User: What chemical problem does this site on the SpaA isopeptide-forming pilin-related protein from Prolixibacteraceae pose for a nanobody?

Target: MKRFNLIAVLTLVLSIWSCTDEEYVKPAPQLQIAVISKYLTPIDGANVTLYNTENDLLMKTDPISTLQTDQAGQALFENLEEQRYFFYVEKDGLDNTSDVAATKNAIETGQRFEVVVKIATPIEY

Starting nanobody: EVQLVESGGGLVQAGESLRLSCAASGSTSSIFMMGWYRQPPGKQREGVAAIYNNGIKVYAESVKGRFAISKANAKNTVYLQMNSLRPEDTAVYYCKVFTYGGGYWGQGTQVTVSS

The two are predicted to dock like this:
Amino acid sequence: MKRFNLIAVLTLVLSIWSCTDEEYVKPAPQLQIAVISKYLTPIDGANVTLYNTENDLLMKTDPISTLQTDQAGQALFENLEEQRYFFYVEKDGLDNTSDVAATKNAIETGQRFEVVVKIATPIEY
Amino acid sequence: EVQLVESGGGLVQAGESLRLSCAASGSTSSIFMMGWYRQPPGKQREGVAAIYNNGIKVYAESVKGRFAISKANAKNTVYLQMNSLRPEDTAVYYCKVFTYGGGYWGQGTQVTVSS
């Protein structure tokens, strides 16, 4: 009789919920792409285009969005889904075809994932 | 305006280590990245390693696993730990800081690695 009933468990759950829910919701995944030259300098004004799949990247179809890097060579994509992303980066005839073009793993809620991308002379075949 | 003071260069034998430091002073609030660049004898300057304010580190492929870049929290000071040095690492090493108002170079420090 002195052990908690359904009502006591419900009260505890509500108390826990109120204490842990401070109106903060973890932000959707973010992806920050830092673009550098082969000389390890930041690239201002590079175009960074995100894609959902490798095939869409290869075909340049159905882009999610395009951002330009700022003076620090960075672009920040917000409000993303928990998935891998694929990206094409280019400026002045240089691109990322000789370097990284995707996140290693699915990006996750509550975190800003960071990728460094070098651009150089395109590789075409 | 930013002033840079580099130190830690010298003459060492292959396989030995050196640690370079670069302290930034002046108008340092707009620094977003600091890095090390080197000019080997008779060659163009090349990137070695850089560190963003948010801690992202970048390395030239030729130094990965041997060199480590770091920075001191409160001092606007960047370090380059150079391990397993090789004769081809011989160069003048320059510190560079990147600010929203422009880039600033140190005067350079000589690193010489003899076989």

Model: Its strands and loops mix hydrophobic side chains with polar and charged ones, so a binder must cover the former while leaving the latter water or a hydrogen-bond partner. All structures and effects of edits here are inferred by computation, not measured.

Numbering is sequential along each chain, not by an antibody scheme. Each design modifies the template, the best so far, and its edits are kept only if it comes out ahead.

User: What does F32H/I56N/Y59K/Y100S do?

Model: This design is predicted to bind far worse. In the template, binder F32 in CDR1 rests on target P42 and A72, while binder Y100 in CDR3 lies against target Q71 and makes a backbone hydrogen bond to it. In CDR2, I56 meets target E114, and Y59 grazes target L40 and K118. The more polar variant cannot be placed reliably, and no single edit can be blamed.

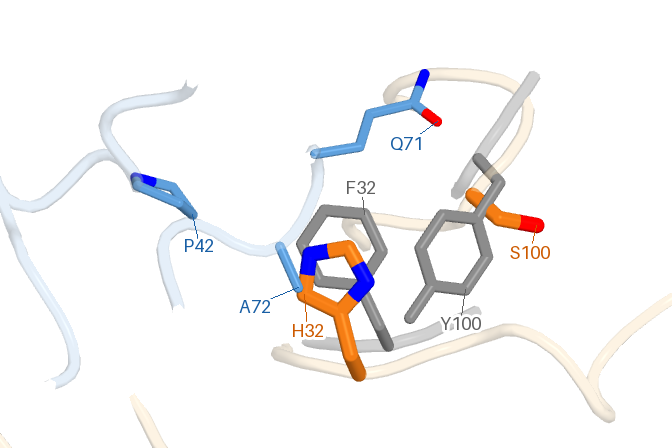
F32H and Y100S, with old side chains gray, new ones orange, and target P42, Q71 and A72 blue. Throughout, dashed lines are the polar contacts of just the one model drawn; the text counts only contacts that most of the models share.

User: And T99S?

Model: The prediction is essentially unchanged. Binder T99 in CDR3 only brushes target Q71, and serine makes no lasting contact, so the methyl group seems unimportant.

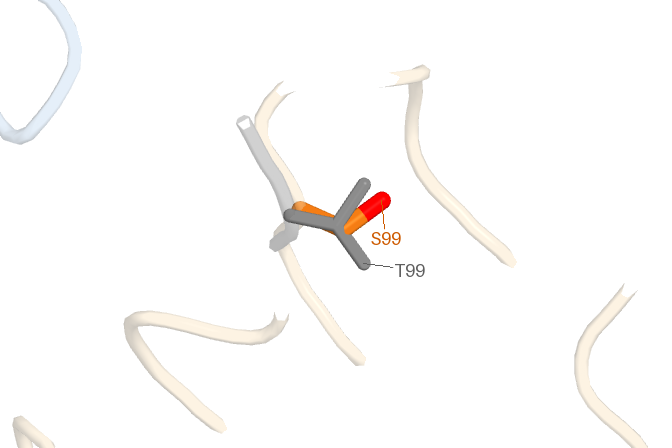
T99S, with no target residue near enough to draw.

User: What about F32K?

Model: The predicted effect is strongly negative. A flexible, charged chain replaces the ring covering target P42 and A72, and no credible binding arrangement emerges. Those nonpolar residues probably offer nothing to compensate for burying a charge.

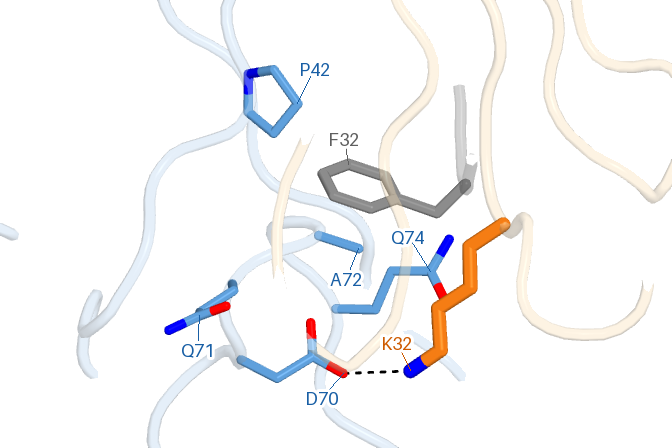
F32K beside target P42, D70, Q71, A72 and Q74.

User: How does F32W/Y59F fare?

Model: It comes out far behind in the prediction. Binder W32 reaches target Q71 as well as P42 and A72, and binder F59 gains a backbone hydrogen bond to target K118. However, binder F98 and Y100 lose their packing against target T41 and Q71, respectively. The larger ring may crowd CDR3, though the two edits are not separated.

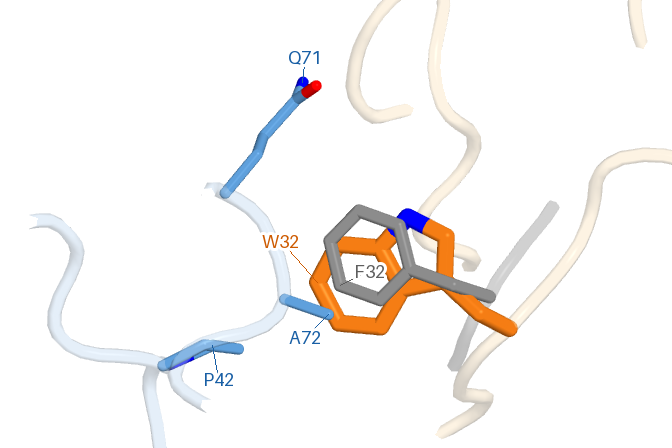
F32W with target P42, Q71 and A72.

User: What happens with A50Y/T99Y?

Model: The modelled interface deteriorates sharply. Binder A50 in CDR2 and T99 lightly touch target L40 and Q71, respectively, and with two tyrosines the nanobody has no dependable placement. One or both positions may lack room for a ring.

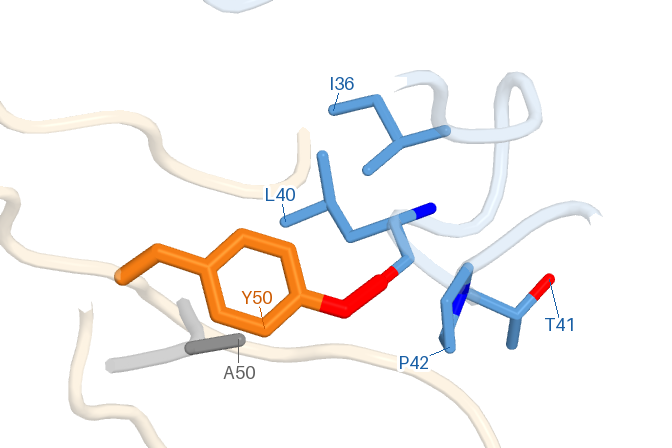
A50Y near target I36, L40, T41 and P42.

User: And I56A/G101R?

Model: This design is predicted to bind better and becomes the template. Binder A56 only skims target E114 and V116, and R101 in CDR3, like the glycine, hardly reaches target Q71. Binder Y52 takes over from V58 against target I36. Less hydrophobic bulk beside the glutamate may help, but either edit could be responsible.

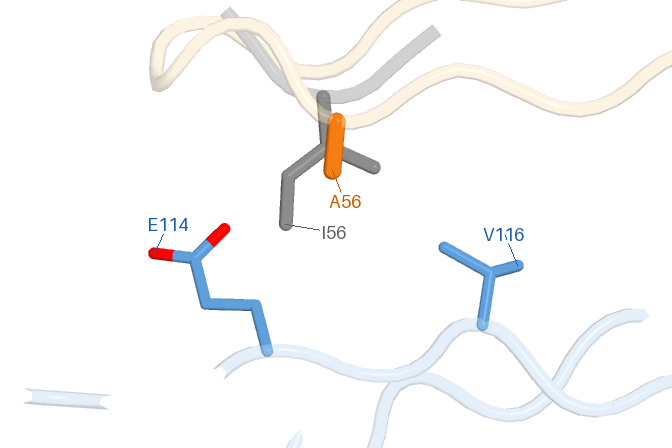
I56A beside target E114 and V116.

User: What does F32Y do?

Model: The predicted effect is negative. The ring still covers target P42 and A72, but its hydroxyl gains no hydrogen bond to the target. Among other shifts, binder Y52 trades packing on target I36 and A72 for V116, a rearrangement that may account for the loss.

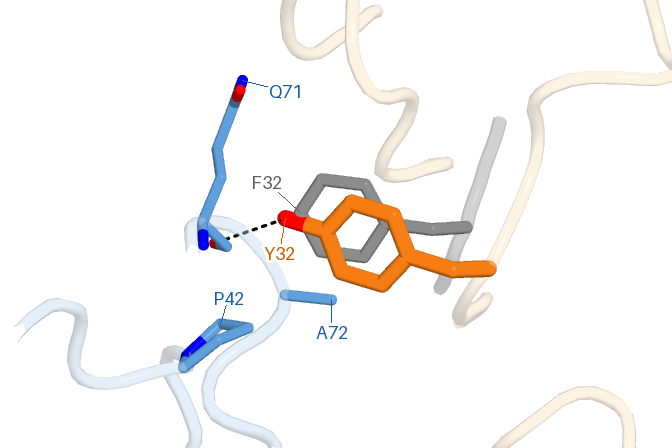
F32Y with target P42, Q71 and A72.

User: How about Y52L/N54S?

Model: It comes out about level in the prediction. Binder Y52 in CDR2 spans target A34, I36, A72 and Q74 and hydrogen-bonds to the A72 backbone, whereas leucine makes only glancing contacts. Binder S54 keeps the asparagine's hydrogen bond to target E114, and binder Y100 gains target A72. Gains and losses may be cancelling.

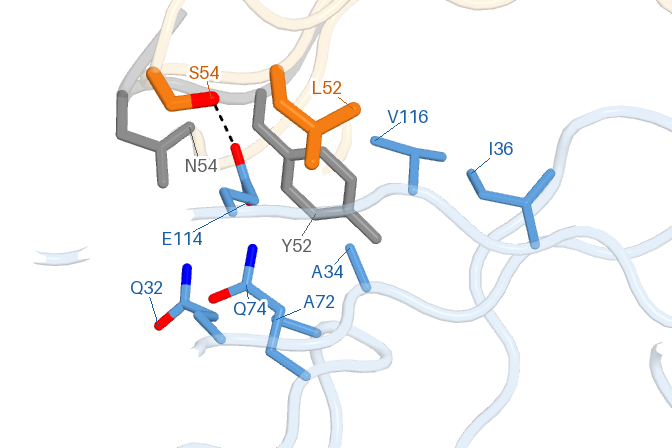
Y52L and N54S among target Q32, A34, I36, A72, Q74, E114 and V116.

User: And F32V/Y100V?

Model: The modelled interface deteriorates. Binder V32 meets target A72 and Q74 but leaves P42, and binder V100 loses the hydrogen bond and close packing with target Q71. Binder Y52 also loses its bond to target A72. Valine may be too short to replace one or both rings.

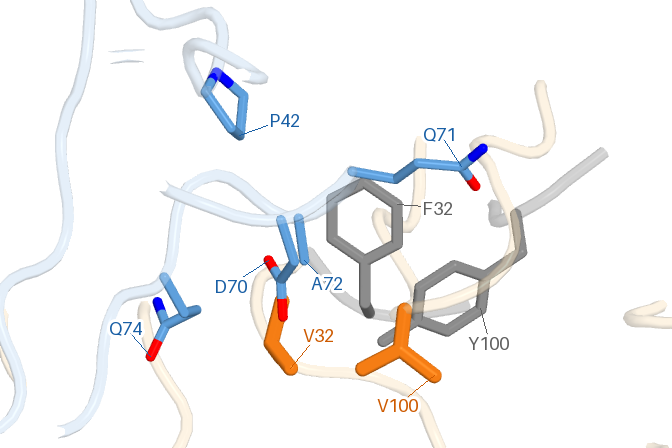
F32V and Y100V with target P42, D70, Q71, A72 and Q74.

User: What comes of N54S/A56I/K57P/F98D?

Model: The predicted effect is roughly neutral. Binder S54 still bonds to target E114, I56 presses against target E114 and V116, and P57 loses a faint touch on target V116. In CDR3, D98 gives up the phenylalanine's hold on target T41 and P42, while framework Y37 stops packing against target L40. The contacts do not explain why these losses cost so little.

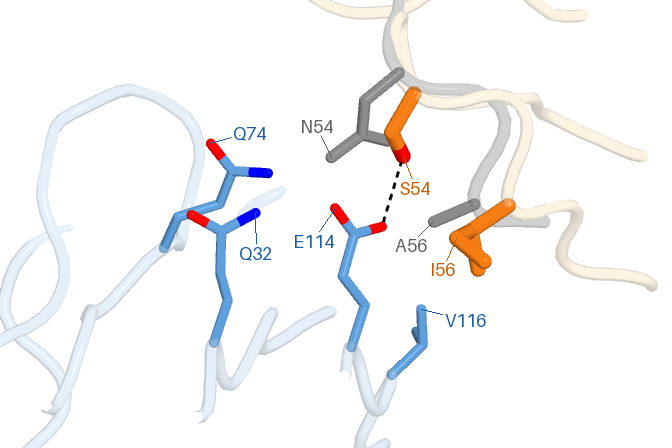
N54S and A56I near target Q32, Q74, E114 and V116.

User: What about F32Y/N53S/T99S/G103D?

Model: It comes out ahead in the prediction, and all four edits enter the template. Binder Y32 covers target P42 and A72 and now hydrogen-bonds to the Q71 backbone, while binder Y100 adds target A72. Binder S99 grazes target Q71, and positions 53 and 103 make no stable contact before or after. A satisfied hydroxyl plausibly helps, but F32Y alone falls behind, so the gain seems to depend on its companions.

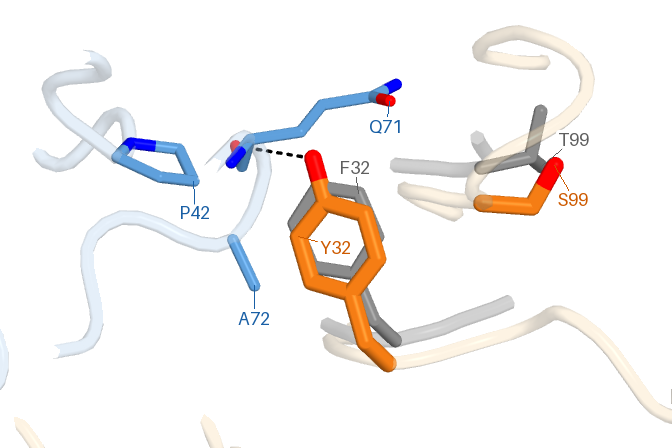
F32Y and T99S beside target P42, Q71 and A72.

User: How does Y100P fare?

Model: It is predicted to bind worse. Proline loses the backbone hydrogen bond to target Q71 and the ring's packing on Q71 and A72. Binder Y32 also slips off target P42, suggesting that the two tyrosines support each other.

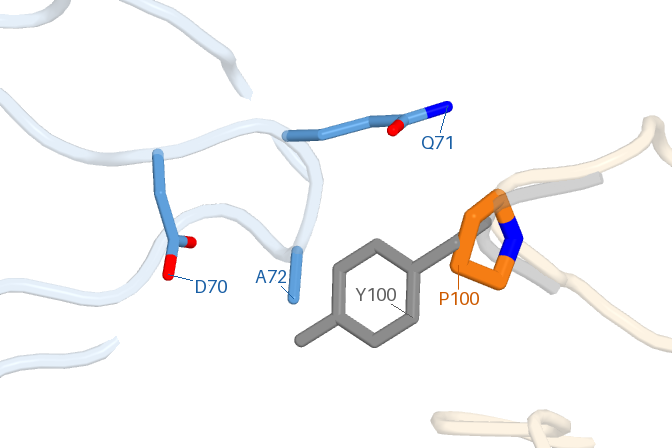
Y100P with target D70, Q71 and A72.

User: And F98V?

Model: The modelled interface deteriorates greatly. Binder F98 lies on target T41 and P42, and with valine no convincing complex is predicted. Lost packing may contribute, yet aspartate is tolerated here alongside other edits, so the need for a ring may depend on context.

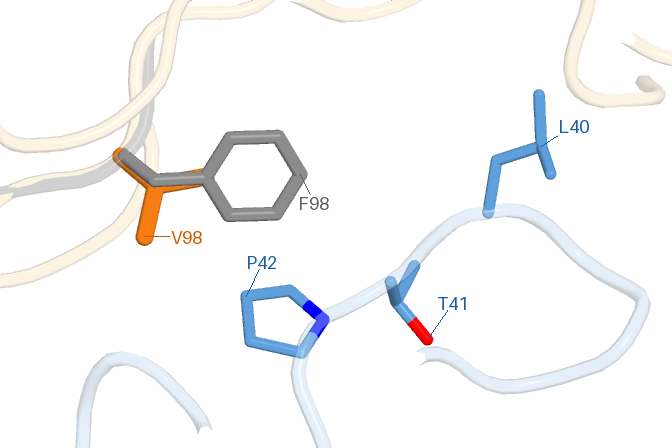
F98V laid onto the earlier design's pose, near target L40, T41 and P42.

User: What does Y59I/Y100P do?

Model: This pair comes out behind in the prediction. Binder I59 loses the backbone hydrogen bond that Y59 makes to target K118 in this template. P100 keeps its backbone bond to target Q71 this time, but lacks the ring's packing, and binder Y32 again leaves target P42. Missing packing is therefore a plausible weakness of both proline designs.

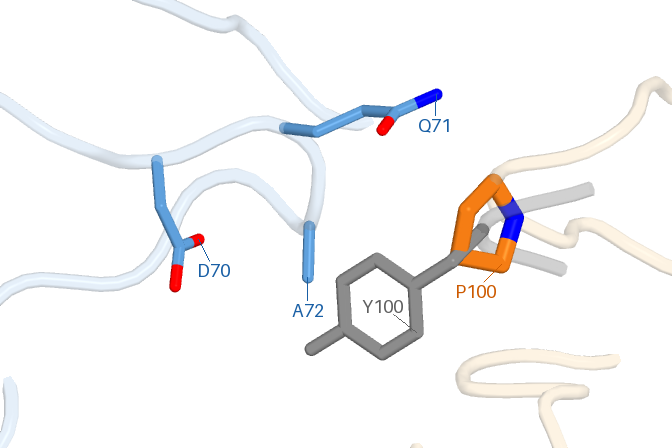
Y100P beside target D70, Q71 and A72.

User: What about Y32N?

Model: It is predicted to bind much worse. Asparagine retains target A72 but loses P42 and the bond to the Q71 backbone, and binder Y52 loses its grip on target I36 and A72. A new hydrogen bond from binder Y100 to target D70 apparently cannot make up for this.

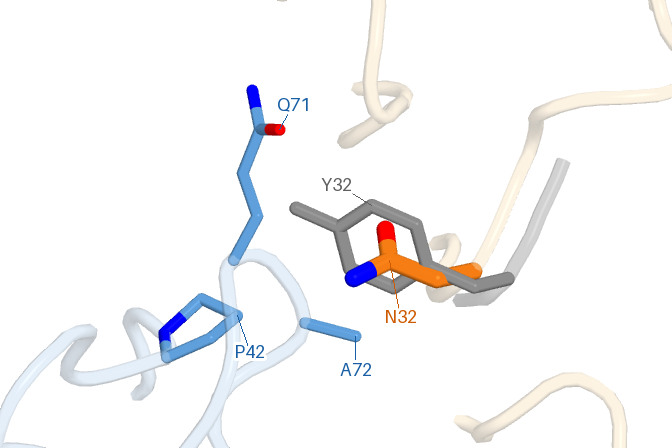
Y32N with target P42, Q71 and A72.

User: And N54S alone?

Model: The modelled interface improves, and S54 joins the template. Both side chains hydrogen-bond to target E114, so the contacts leave the gain unexplained. Perhaps the shorter serine bonds with better geometry. Its benefit could have masked costs in the two neutral designs containing it.

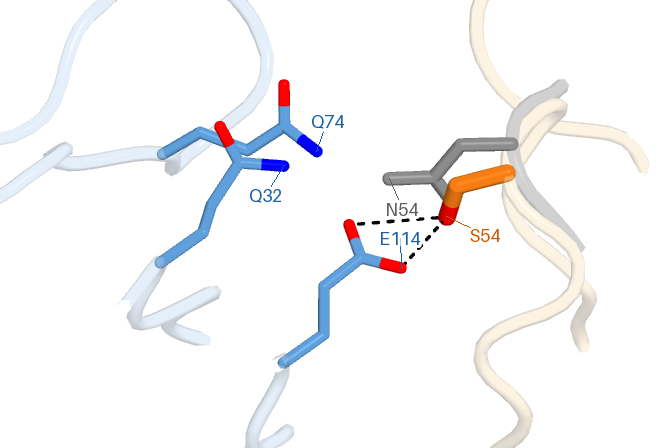
N54S near target Q32, Q74 and E114.

User: How does Y52F/A56F/K57L/S99L fare?

Model: The predicted effect is large and negative. Lacking the hydroxyl, binder F52 loses the bond to target A72 and lies only on A34 and V116. Binder F56 meets target V116 instead of E114, and both leucines lose their predecessors' faint contacts. Hydrogen bonds from binder Y32 to target Q71 and binder Y59 to target K118 also vanish. The damage cannot be assigned to one edit.

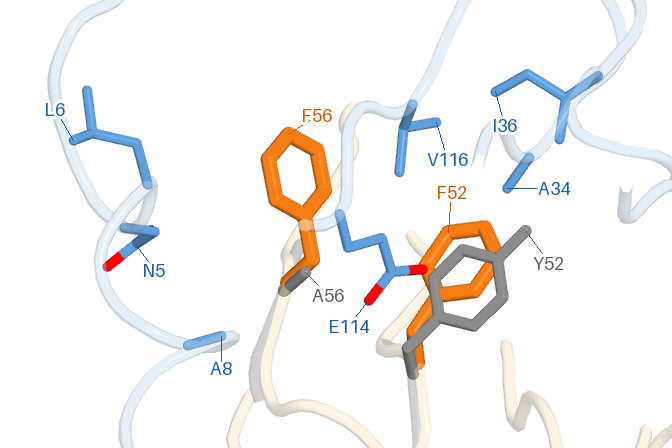
Y52F and A56F, with the old binder laid onto the new pose, among target N5, L6, A8, A34, I36, E114 and V116.

User: What does A56I do?

Model: It comes out behind in the prediction. Binder A56 sits against target E114 in this template. Isoleucine adds target V116, but binder Y52 loses packing on target A72, and binder V58 on target K118. Despite some new contacts elsewhere, the extra bulk seems to unsettle its neighbours.

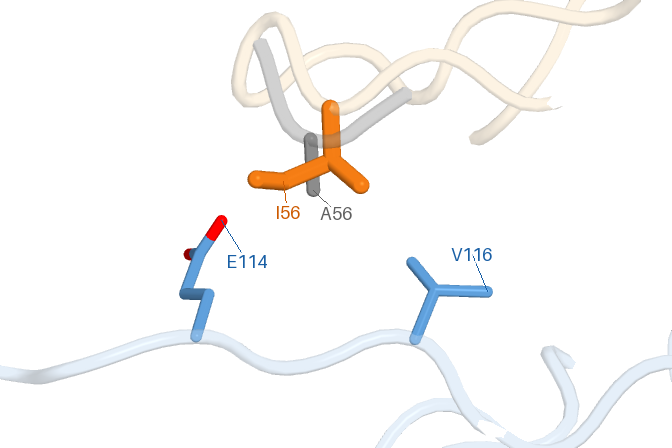
A56I beside target E114 and V116.

User: Which design is best overall?

Model: The one carrying F32Y/N53S/N54S/I56A/T99S/G101R/G103D, which has a confidently modelled interface and is predicted to bind far better than the start.

Its sequence: EVQLVESGGGLVQAGESLRLSCAASGSTSSIYMMGWYRQPPGKQREGVAAIYSSGAKVYAESVKGRFAISKANAKNTVYLQMNSLRPEDTAVYYCKVFSYRGDYWGQGTQVTVSS

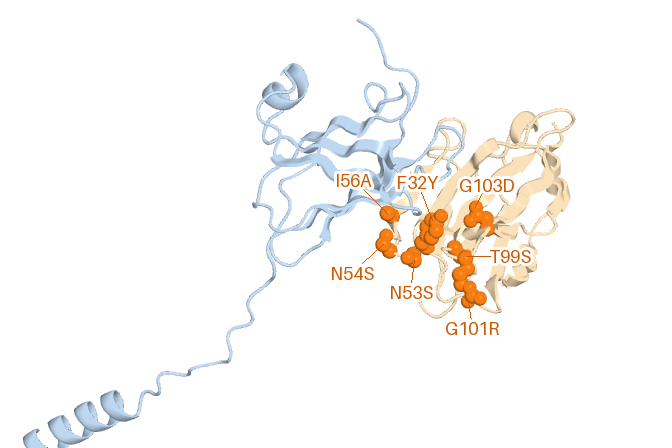
The whole final complex, target pale blue and binder pale orange, with side chains that differ from the start as orange spheres.

User: So what does this target want from a binder?

Model: On the target's loops, the predictions favor aromatic rings: binder Y32 over target P42 and A72, F98 on target T41 and P42, and Y100 along target Q71 and A72. Tyrosine at 32 is favored only with accompanying edits, where it bonds to the target Q71 backbone.

On the strands, they favor binder Y52 reaching across target A34, I36 and Q74 to bond with the A72 backbone, although leucine is tolerated alongside N54S. Beside target E114 they prefer small side chains, a hydrogen-bonding serine at binder 54 and alanine at 56. Binder Y59 adds a backbone bond to target K118, while binder M33, Y37 and V58, never varied, together cover target L40, P42, V116 and K118.

The predictions argue against lysine or asparagine at binder 32, valine at 98, proline at 100 and isoleucine at 56. Less certainly, since they appear only in combinations, they also disfavor tryptophan at 32 and added rings at 50, 56 or 99.